# Nanobody replacements against a ribonuclease P protein

The target is the ribonuclease P protein component from Varibaculum.

Target sequence: MLPQANRLKKSADFSQVFRRGNSAGNQLMVVHHLPDQLGTAEPLVGFVVPKRNLPRAVDRNRIKRQLRALSAGRIQKFGSGSITVVRALGKAKNASYPQLGAALDQALARAQAKGKK

Starting nanobody, numbered sequentially along the chain: EVQLVESGGGLVQPGRSLTLSCAASGFTIKYGYMGWYRQAPGKQRELVAAIDVEGINYADSVKGRFTISRDNAKNSIYLQMNSLRPEDTALYYCARDDSAWYEGGITVWGQGTQVTVSS

A model of the two together, with the target as the first chain:
Amino acid sequence: MLPQANRLKKSADFSQVFRRGNSAGNQLMVVHHLPDQLGTAEPLVGFVVPKRNLPRAVDRNRIKRQLRALSAGRIQKFGSGSITVVRALGKAKNASYPQLGAALDQALARAQAKGKK
Amino acid sequence: EVQLVESGGGLVQPGRSLTLSCAASGFTIKYGYMGWYRQAPGKQRELVAAIDVEGINYADSVKGRFTISRDNAKNSIYLQMNSLRPEDTALYYCARDDSAWYEGGITVWGQGTQVTVSS
Repeated sequence: MLPQANRLKKSADFSQVFRRGNSAGNQLMVVHHLPDQLGTAEPLVGFVVPKRNLPRAVDRNRIKRQLRALSAGRIQKFGSGSITVVRALGKAKNASYPQLGAALDQALARAQAKGKK
Repeated sequence: EVQLVESGGGLVQPGRSLTLSCAASGFTIKYGYMGWYRQAPGKQRELVAAIDVEGINYADSVKGRFTISRDNAKNSIYLQMNSLRPEDTALYYCARDDSAWYEGGITVWGQGTQVTVSS
């Protein structure tokens, strides 16, 4: 379970990440990452599981729960002061938990690499 | 800042072709929900074609005639418009539509490029 202190909730923060963040994706998800927004504060992580790509609520709820759990276990990788949005793609409904984890690691690392350039 | 600049509009005769371009800055276009929209005088703005990382969607009125494409290297999308009809006359907009992903998302619009199909 992702602690409340790490949850991105405000619509304006989602908009800021989508507008200013670095993005990287794979077949399962796209990560939008914006470093250095909160100083030394805990990283915030938000999740988007669009109905367009995942029309069934049961799939959306399961994927969101899985991504929250995976993010909680990886919270230090997001970096202090960062805000991140993890956006699920349609194929995520058929992915195993380890596959979602590997995809998250890959996409986050790639998005972070873009911010360093 | 996300910015979008359209080009390629003009006056053409019915049955002819035209290609619109939209250059994006401030984000990687590949991961955006990008679309071409159009607005004829006195009508509501309507979706013509959309593209994102998962696929392409067309309005029924343009299927088979228009083709949207994306060039990730140029960070641009295009609209190839074939077999143009007078009813295709409109101001055409490129847009990034974050509301396609979540409630409260914002749409960023370009300035528009005029397409006029007339004898």

Every structure and binding outcome here is a computational prediction, not a measurement.

## Y31N, V53M, Y102R and G104N

Problem: Are Y31N, V53M, Y102R and G104N together a predicted gain, loss or wash?

Solution: A large loss. In the starting binder, Tyr31 of CDR1 lies against the target's strand residues Ser23, Ala24, Gly25 and Val30. Binder Val53 meets target Leu89, binder Tyr102 covers target Phe14 and Phe18, and binder Gly104 grazes target Ser11. The mutant cannot be placed reliably, perhaps because two aromatic rings are gone. The start remains the working design.

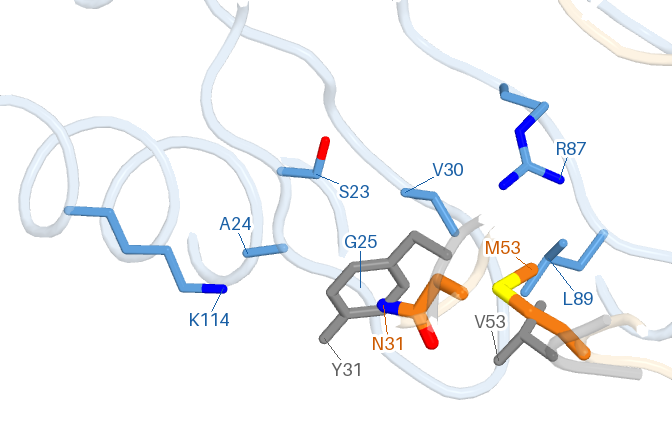
Y31N and V53M overlaid on the earlier pose near target Gly25, Val30 and Leu89, with old side chains gray, new ones orange and target residues blue. Dashes in these pictures mark polar contacts in a single prediction; the text follows the consensus of the predictions, so the two can differ.

## I106Q

Problem: What does I106Q do to predicted target engagement?

Solution: Probably nothing. Ile106 in the binder's CDR3 rests on target Arg19, whereas glutamine only brushes that residue and target Ser15. Binder Val2 picks up contact with Arg19, while binder Tyr102 loses a hydrogen bond to Ser15. These changes may offset one another, and the replacement is not kept.

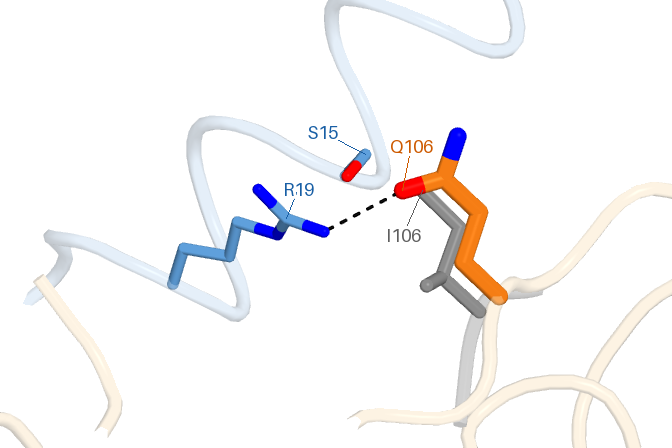
I106Q beside target Ser15 and Arg19.

## E54N, D98L and I106P

Problem: Is the mutant with E54N, D98L and I106P expected to bind better or worse than the working design?

Solution: Far worse. Glu54 in the binder's CDR2 touches target Leu89 and hydrogen-bonds to target Asn53 and the Gly90 backbone. Binder Asp98 skims target Phe18, and binder Ile106 leans on target Arg19. No dependable pose remains. Either lost carboxylate could matter, as could proline's restriction of the CDR3 backbone.

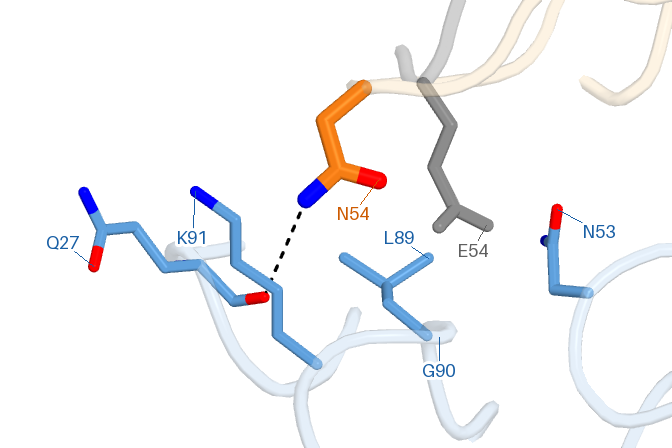
E54N near target Asn53, Leu89 and Gly90.

## E54Q, Y102L and I106D

Problem: With E54Q, Y102L and I106D, would the modelled binder hold on more firmly?

Solution: No, much less firmly. Binder position 54 loses its charge beside target Asn53 and Gly90. Leucine lacks the ring and hydroxyl that binder Tyr102 offers target Phe14, Phe18 and Ser15. Binder Asp106 could in principle pair with target Arg19, but the complex is too uncertain to show any new contacts.

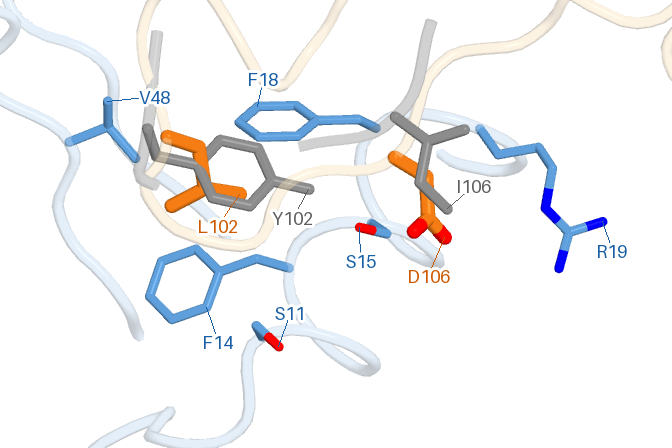
Y102L and I106D near target Phe14, Ser15, Phe18 and Arg19.

## E54L

Problem: A quick check on E54L: predicted gain, loss or wash?

Solution: A large loss. Leucine might suit target Leu89, but its side chain cannot reproduce binder Glu54's hydrogen bonds to target Asn53 and Gly90. This replacement alone leaves no convincing pose, suggesting that those polar contacts help anchor CDR2.

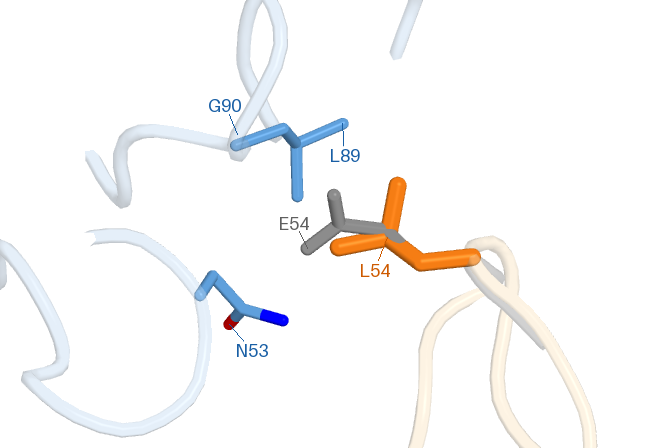
E54L overlaid on the earlier pose beside target Asn53, Leu89 and Gly90.

## Y31M, G104S and V108W

Problem: What is the predicted consequence of Y31M, G104S and V108W for engagement?

Solution: Probably much weaker engagement. Flexible methionine replaces binder Tyr31's flat ring on the target's strands. Binder Gly104 and Val108, which only graze target Ser11 and Arg19 respectively, both grow larger. Without a reliable pose, lost packing cannot be separated from possible crowding.

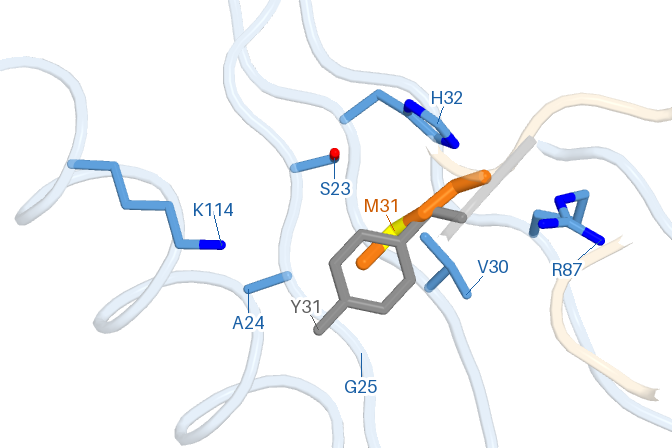
Y31M near target Ser23, Ala24, Gly25 and Val30.

## Y31T

Problem: Is the Y31T mutant predicted to bind better or worse than the working design?

Solution: Far worse. Besides covering the strands, binder Tyr31 hydrogen-bonds to the backbone of target Gly25, while its own backbone bonds to target Arg87. With threonine, the binder finds no settled position. A short, branched side chain probably cannot span this surface, even with a hydroxyl.

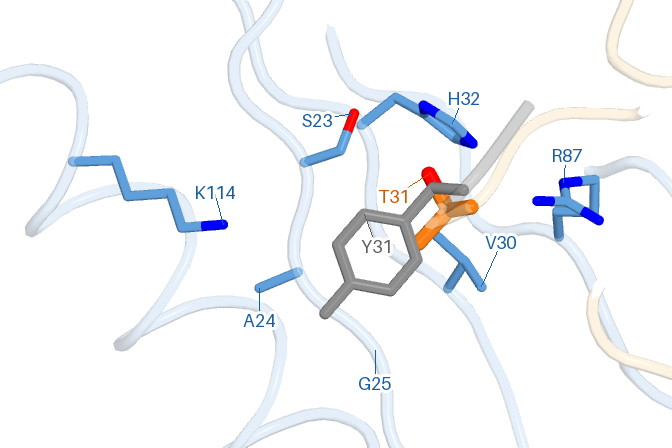
Y31T overlaid on the earlier pose near target Gly25, Val30 and Arg87.

## I29V, D52E, W101Y and Y102F

Problem: Would I29V, D52E, W101Y and Y102F give a firmer predicted hold?

Solution: Yes, a firmer one. Binder Glu52, longer than aspartate, gains a hydrogen bond to target Asn53. Binder Tyr101 keeps tryptophan's packing against target Phe18 and Arg87, adding contact with target Pro50 and a hydrogen bond to Arg87. Binder Phe102 gives up the hydrogen bonds to target Ser15 but still lies along that helix, and binder Glu103's backbone now bonds to target Ser11. Binder position 29 has no lasting contact either way.

The new hydrogen bonds may explain the gain, though no replacement is isolated. All four enter the working design.

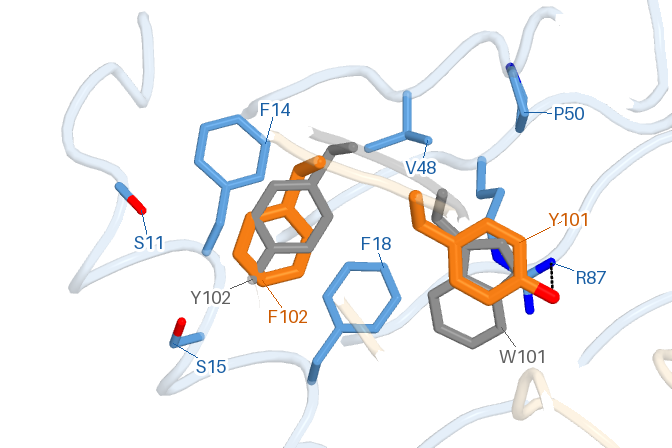
W101Y and Y102F among target Phe14, Phe18, Pro50 and Arg87.

## V53L, E54D and I106E

Problem: Do V53L, E54D and I106E add up to a computed gain, loss or wash?

Solution: A gain. Binder Asp54 preserves the hydrogen bonds to target Asn53 and Gly90 with a shorter side chain. Binder Leu53 touches target Leu89 more lightly than valine, and binder Glu106 has no steady partner in this model. Elsewhere, binder Glu52 forms a salt bridge with target Arg52, and binder Tyr101 trades target Pro50 for Val48. The benefit may come from this readjustment, and all three replacements carry forward.

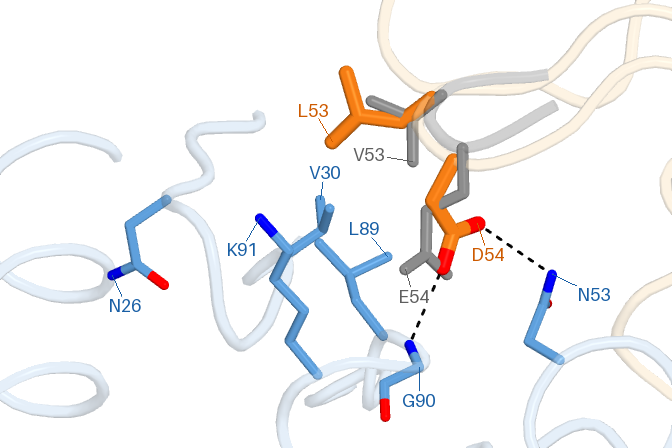
E54D and V53L near target Asn26, Asn53, Leu89 and Gly90.

## G32R

Problem: How is G32R predicted to affect target engagement?

Solution: It probably strengthens it. Gly32 in the binder's CDR1 makes no consistent contact, whereas arginine lies against target Phe18 and hydrogen-bonds to its backbone. A long side chain tipped with hydrogen-bond donors plausibly suits both jobs. Arg32 joins the working design.

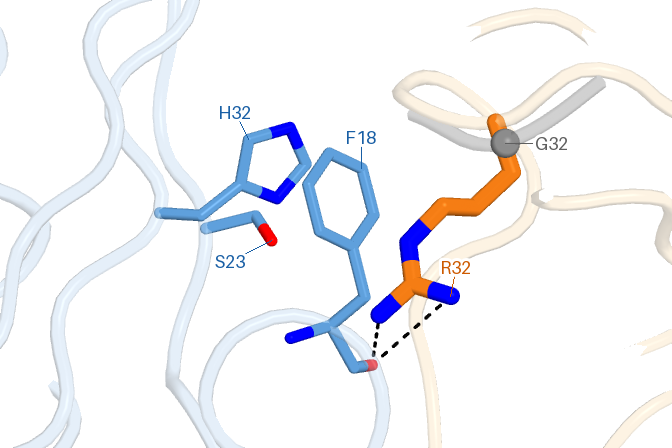
G32R beside target Phe18, Ser23 and His32.

## D54R, D98S and F102W

Problem: Would D54R, D98S and F102W make predicted binding better or worse?

Solution: Far worse. Binder position 54 reverses its charge beside target Gly90. Serine shortens binder Asp98, which now rests on target Phe18, and tryptophan enlarges binder Phe102 against target Phe14, Ser15 and Phe18. No trustworthy pose emerges, and any of the three could contribute.

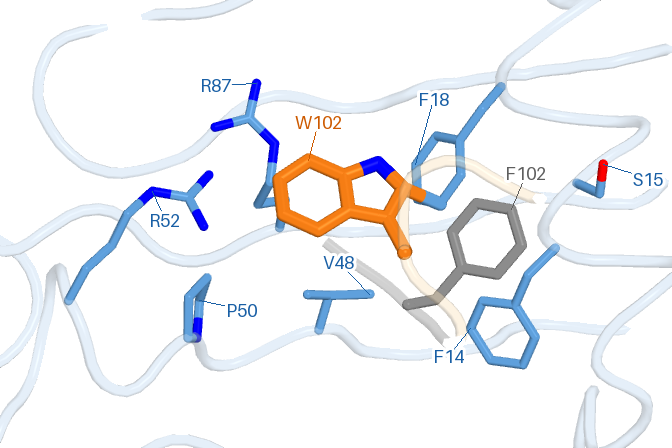
F102W among target Phe14, Ser15 and Phe18.

## Y31F, D98F, A100Y and Y101R

Problem: Given Y31F, D98F, A100Y and Y101R, is the binder expected to grip more firmly?

Solution: No, far less firmly. Binder Phe31 retains tyrosine's contacts, but the pose shifts. Binder Phe98 leaves target Phe18, binder Tyr100 loses alanine's backbone hydrogen bond to target Arg52, and binder Arg101 abandons target Phe18, Val48 and Arg87. The damage therefore seems to lie in CDR3, where the new arginine may be repelled by the target's arginines.

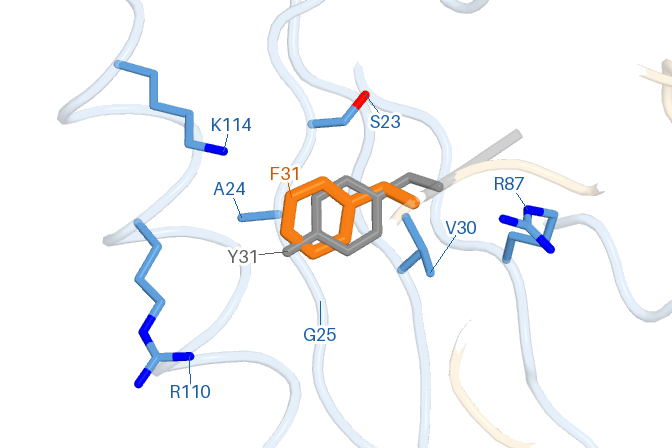
Y31F against target Ser23, Ala24, Gly25 and Val30.

## D98N

Problem: Is D98N a predicted gain, loss or wash?

Solution: A loss. Binder Asp98 and Asn98 both sit against target Phe18, so the contacts do not explain it. The negative charge may help near this arginine-rich surface, or may support the binder's own loops.

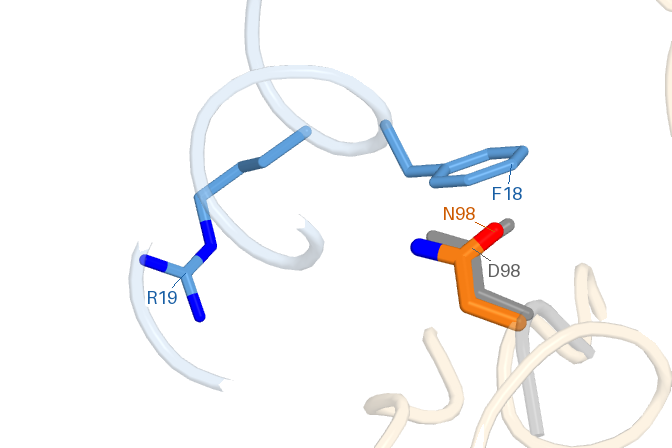
D98N beside target Phe18 and Arg19.

## R32A, L53I, Y101W and F102Y

Problem: What happens to modelled engagement with R32A, L53I, Y101W and F102Y?

Solution: It probably becomes much weaker. Binder Ala32 no longer reaches target Phe18, and binder Trp101 keeps its packing but loses the hydrogen bond to target Arg87. Binder Ile53 still meets target Leu89, while binder Tyr102 regains a bond to target Ser15's backbone. The losses at 32 and 101 are the likeliest causes.

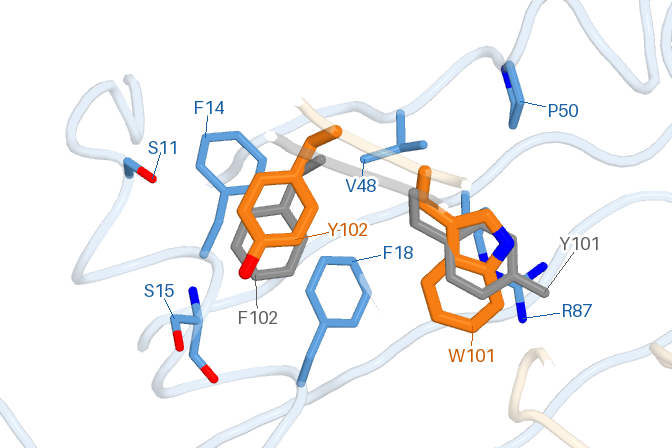
Y101W and F102Y near target Ser15, Phe18, Val48 and Arg87.

## R32G, E52D, A100P and F102Y

Problem: Is the mutant carrying R32G, E52D, A100P and F102Y computed to bind better or worse than the working design?

Solution: Far worse. Binder Gly32 gives up target Phe18. Binder Pro100 loses the backbone hydrogen bond to target Arg52, perhaps by reshaping the loop. Binder Asp52 keeps its salt bridge, and binder Tyr102 and Tyr31 bond to the backbones of target Ser15 and Gly25 respectively, apparently without making up the difference.

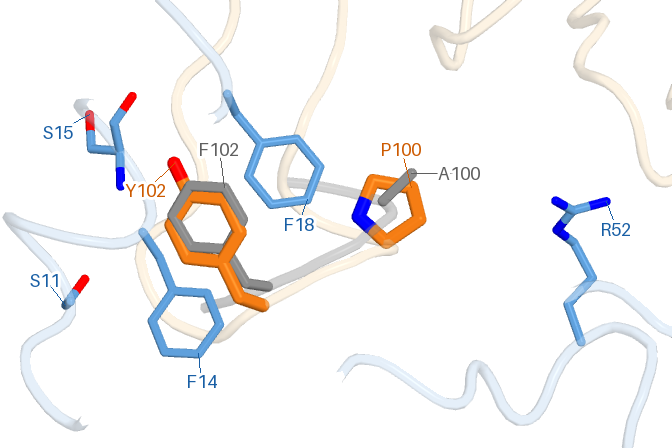
F102Y and A100P near target Ser15, Phe18 and Arg52.

## D54M

Problem: Would D54M tighten the predicted hold on the target?

Solution: No, it loosens it greatly. Binder Asp54 nestles against target Asn53 and Leu89 and hydrogen-bonds to the Gly90 backbone, while methionine touches only target Gln27. As with leucine, a nonpolar side chain seems a poor substitute for a carboxylate, which readily accepts backbone hydrogen bonds.

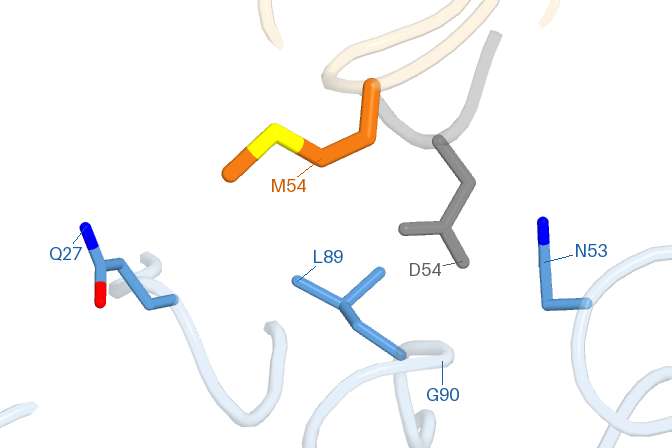
D54M near target Gln27, Asn53, Leu89 and Gly90.

## Y31W, D98M and E106Y

Problem: A quick check on Y31W, D98M and E106Y: expected gain, loss or wash?

Solution: A large loss. Binder Trp31 keeps the strand contacts, and binder Met98 stays on target Phe18. Binder Glu106 has by now formed a salt bridge with target Arg19, which tyrosine replaces with packing alone. Removing two negative charges is a plausible cause, consistent with D98N, although tryptophan's bulk may also count.

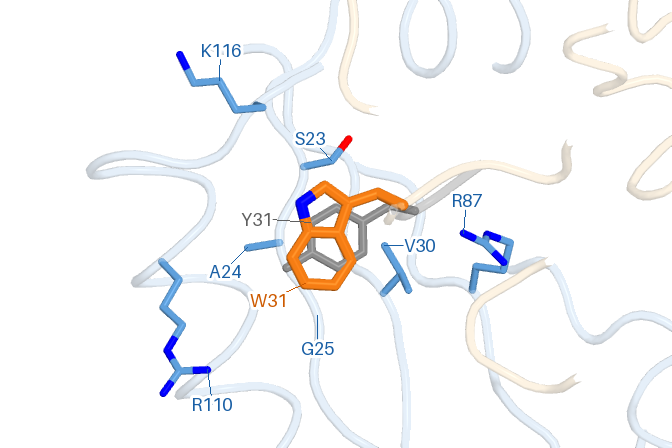
Y31W near target Ser23, Gly25, Val30 and Arg87.

## R32A, E52D, D54E and F102Y

Problem: What do R32A, E52D, D54E and F102Y mean for predicted engagement?

Solution: Probably weaker engagement. Binder Asp52 still pairs with target Arg52, while binder Glu54 and Tyr102 add hydrogen bonds to target Asn53 and Ser15 respectively. However, binder Ala32 and Tyr101 both lose target Phe18, the CDR3 backbone loses its bonds to target Arg52 and Ser11, and binder Arg96 approaches the like-charged target Arg19. These costs appear to outweigh the additions.

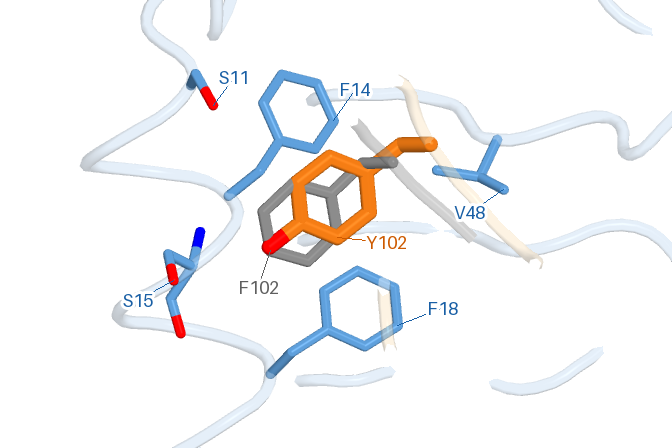
F102Y beside target Phe14, Ser15 and Phe18.

## D54R

Problem: Is the D54R mutant predicted to bind better or worse than the working design?

Solution: Far worse. Binder Asp54's fit against target Asn53, Leu89 and Gly90 gives way to an unresolved pose. Arginine is long, positive and a hydrogen-bond donor, which probably mismatches a site that accommodates either acidic residue.

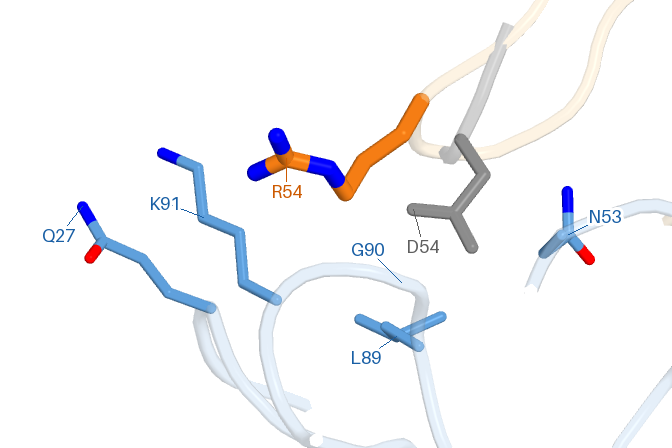
D54R overlaid on the earlier pose near target Asn53, Leu89 and Gly90.

## The resulting design

The best design carries I29V, G32R, D52E, V53L, E54D, W101Y, Y102F and I106E. It is predicted to bind far better than the start, with a confidently modelled interface.

Final sequence: EVQLVESGGGLVQPGRSLTLSCAASGFTVKYRYMGWYRQAPGKQRELVAAIELDGINYADSVKGRFTISRDNAKNSIYLQMNSLRPEDTALYYCARDDSAYFEGGETVWGQGTQVTVSS

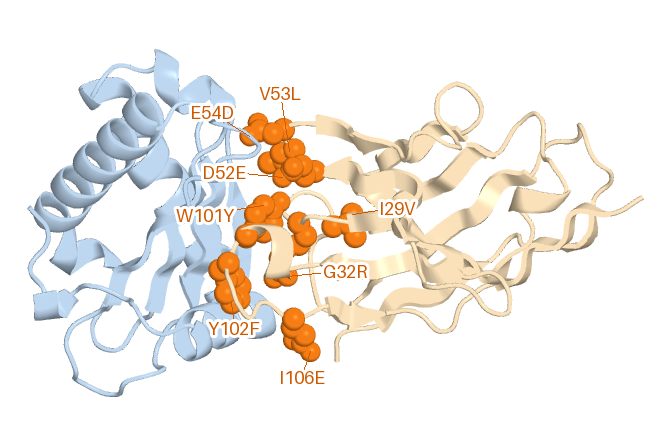
The final complex, with the target pale blue, the binder pale orange and side chains that differ from the start as orange spheres.

## What this target wants from a binder

The predictions favor aromatic rings at three binder positions: Tyr31 across the target's strands, Tyr101 against target Phe18, Val48 and Arg87, and Phe102 along target Phe14, Ser15 and Phe18. They also favor binder Arg32 reaching target Phe18, the only gain traced to a single replacement.

Around these, they favor acidic side chains. The clearest case is aspartate or glutamate at binder position 54, hydrogen-bonded to target Gly90's backbone. Binder Asp98 outperforms asparagine. Binder Glu52 and Glu106 pair with target Arg52 and Arg19 respectively, though neither is tested alone.

The predictions argue against threonine at binder position 31 and nonpolar or positive residues at 54. Combined mutants also caution, less directly, against proline at 100 or 106 and non-aromatic residues at 31, 101 or 102.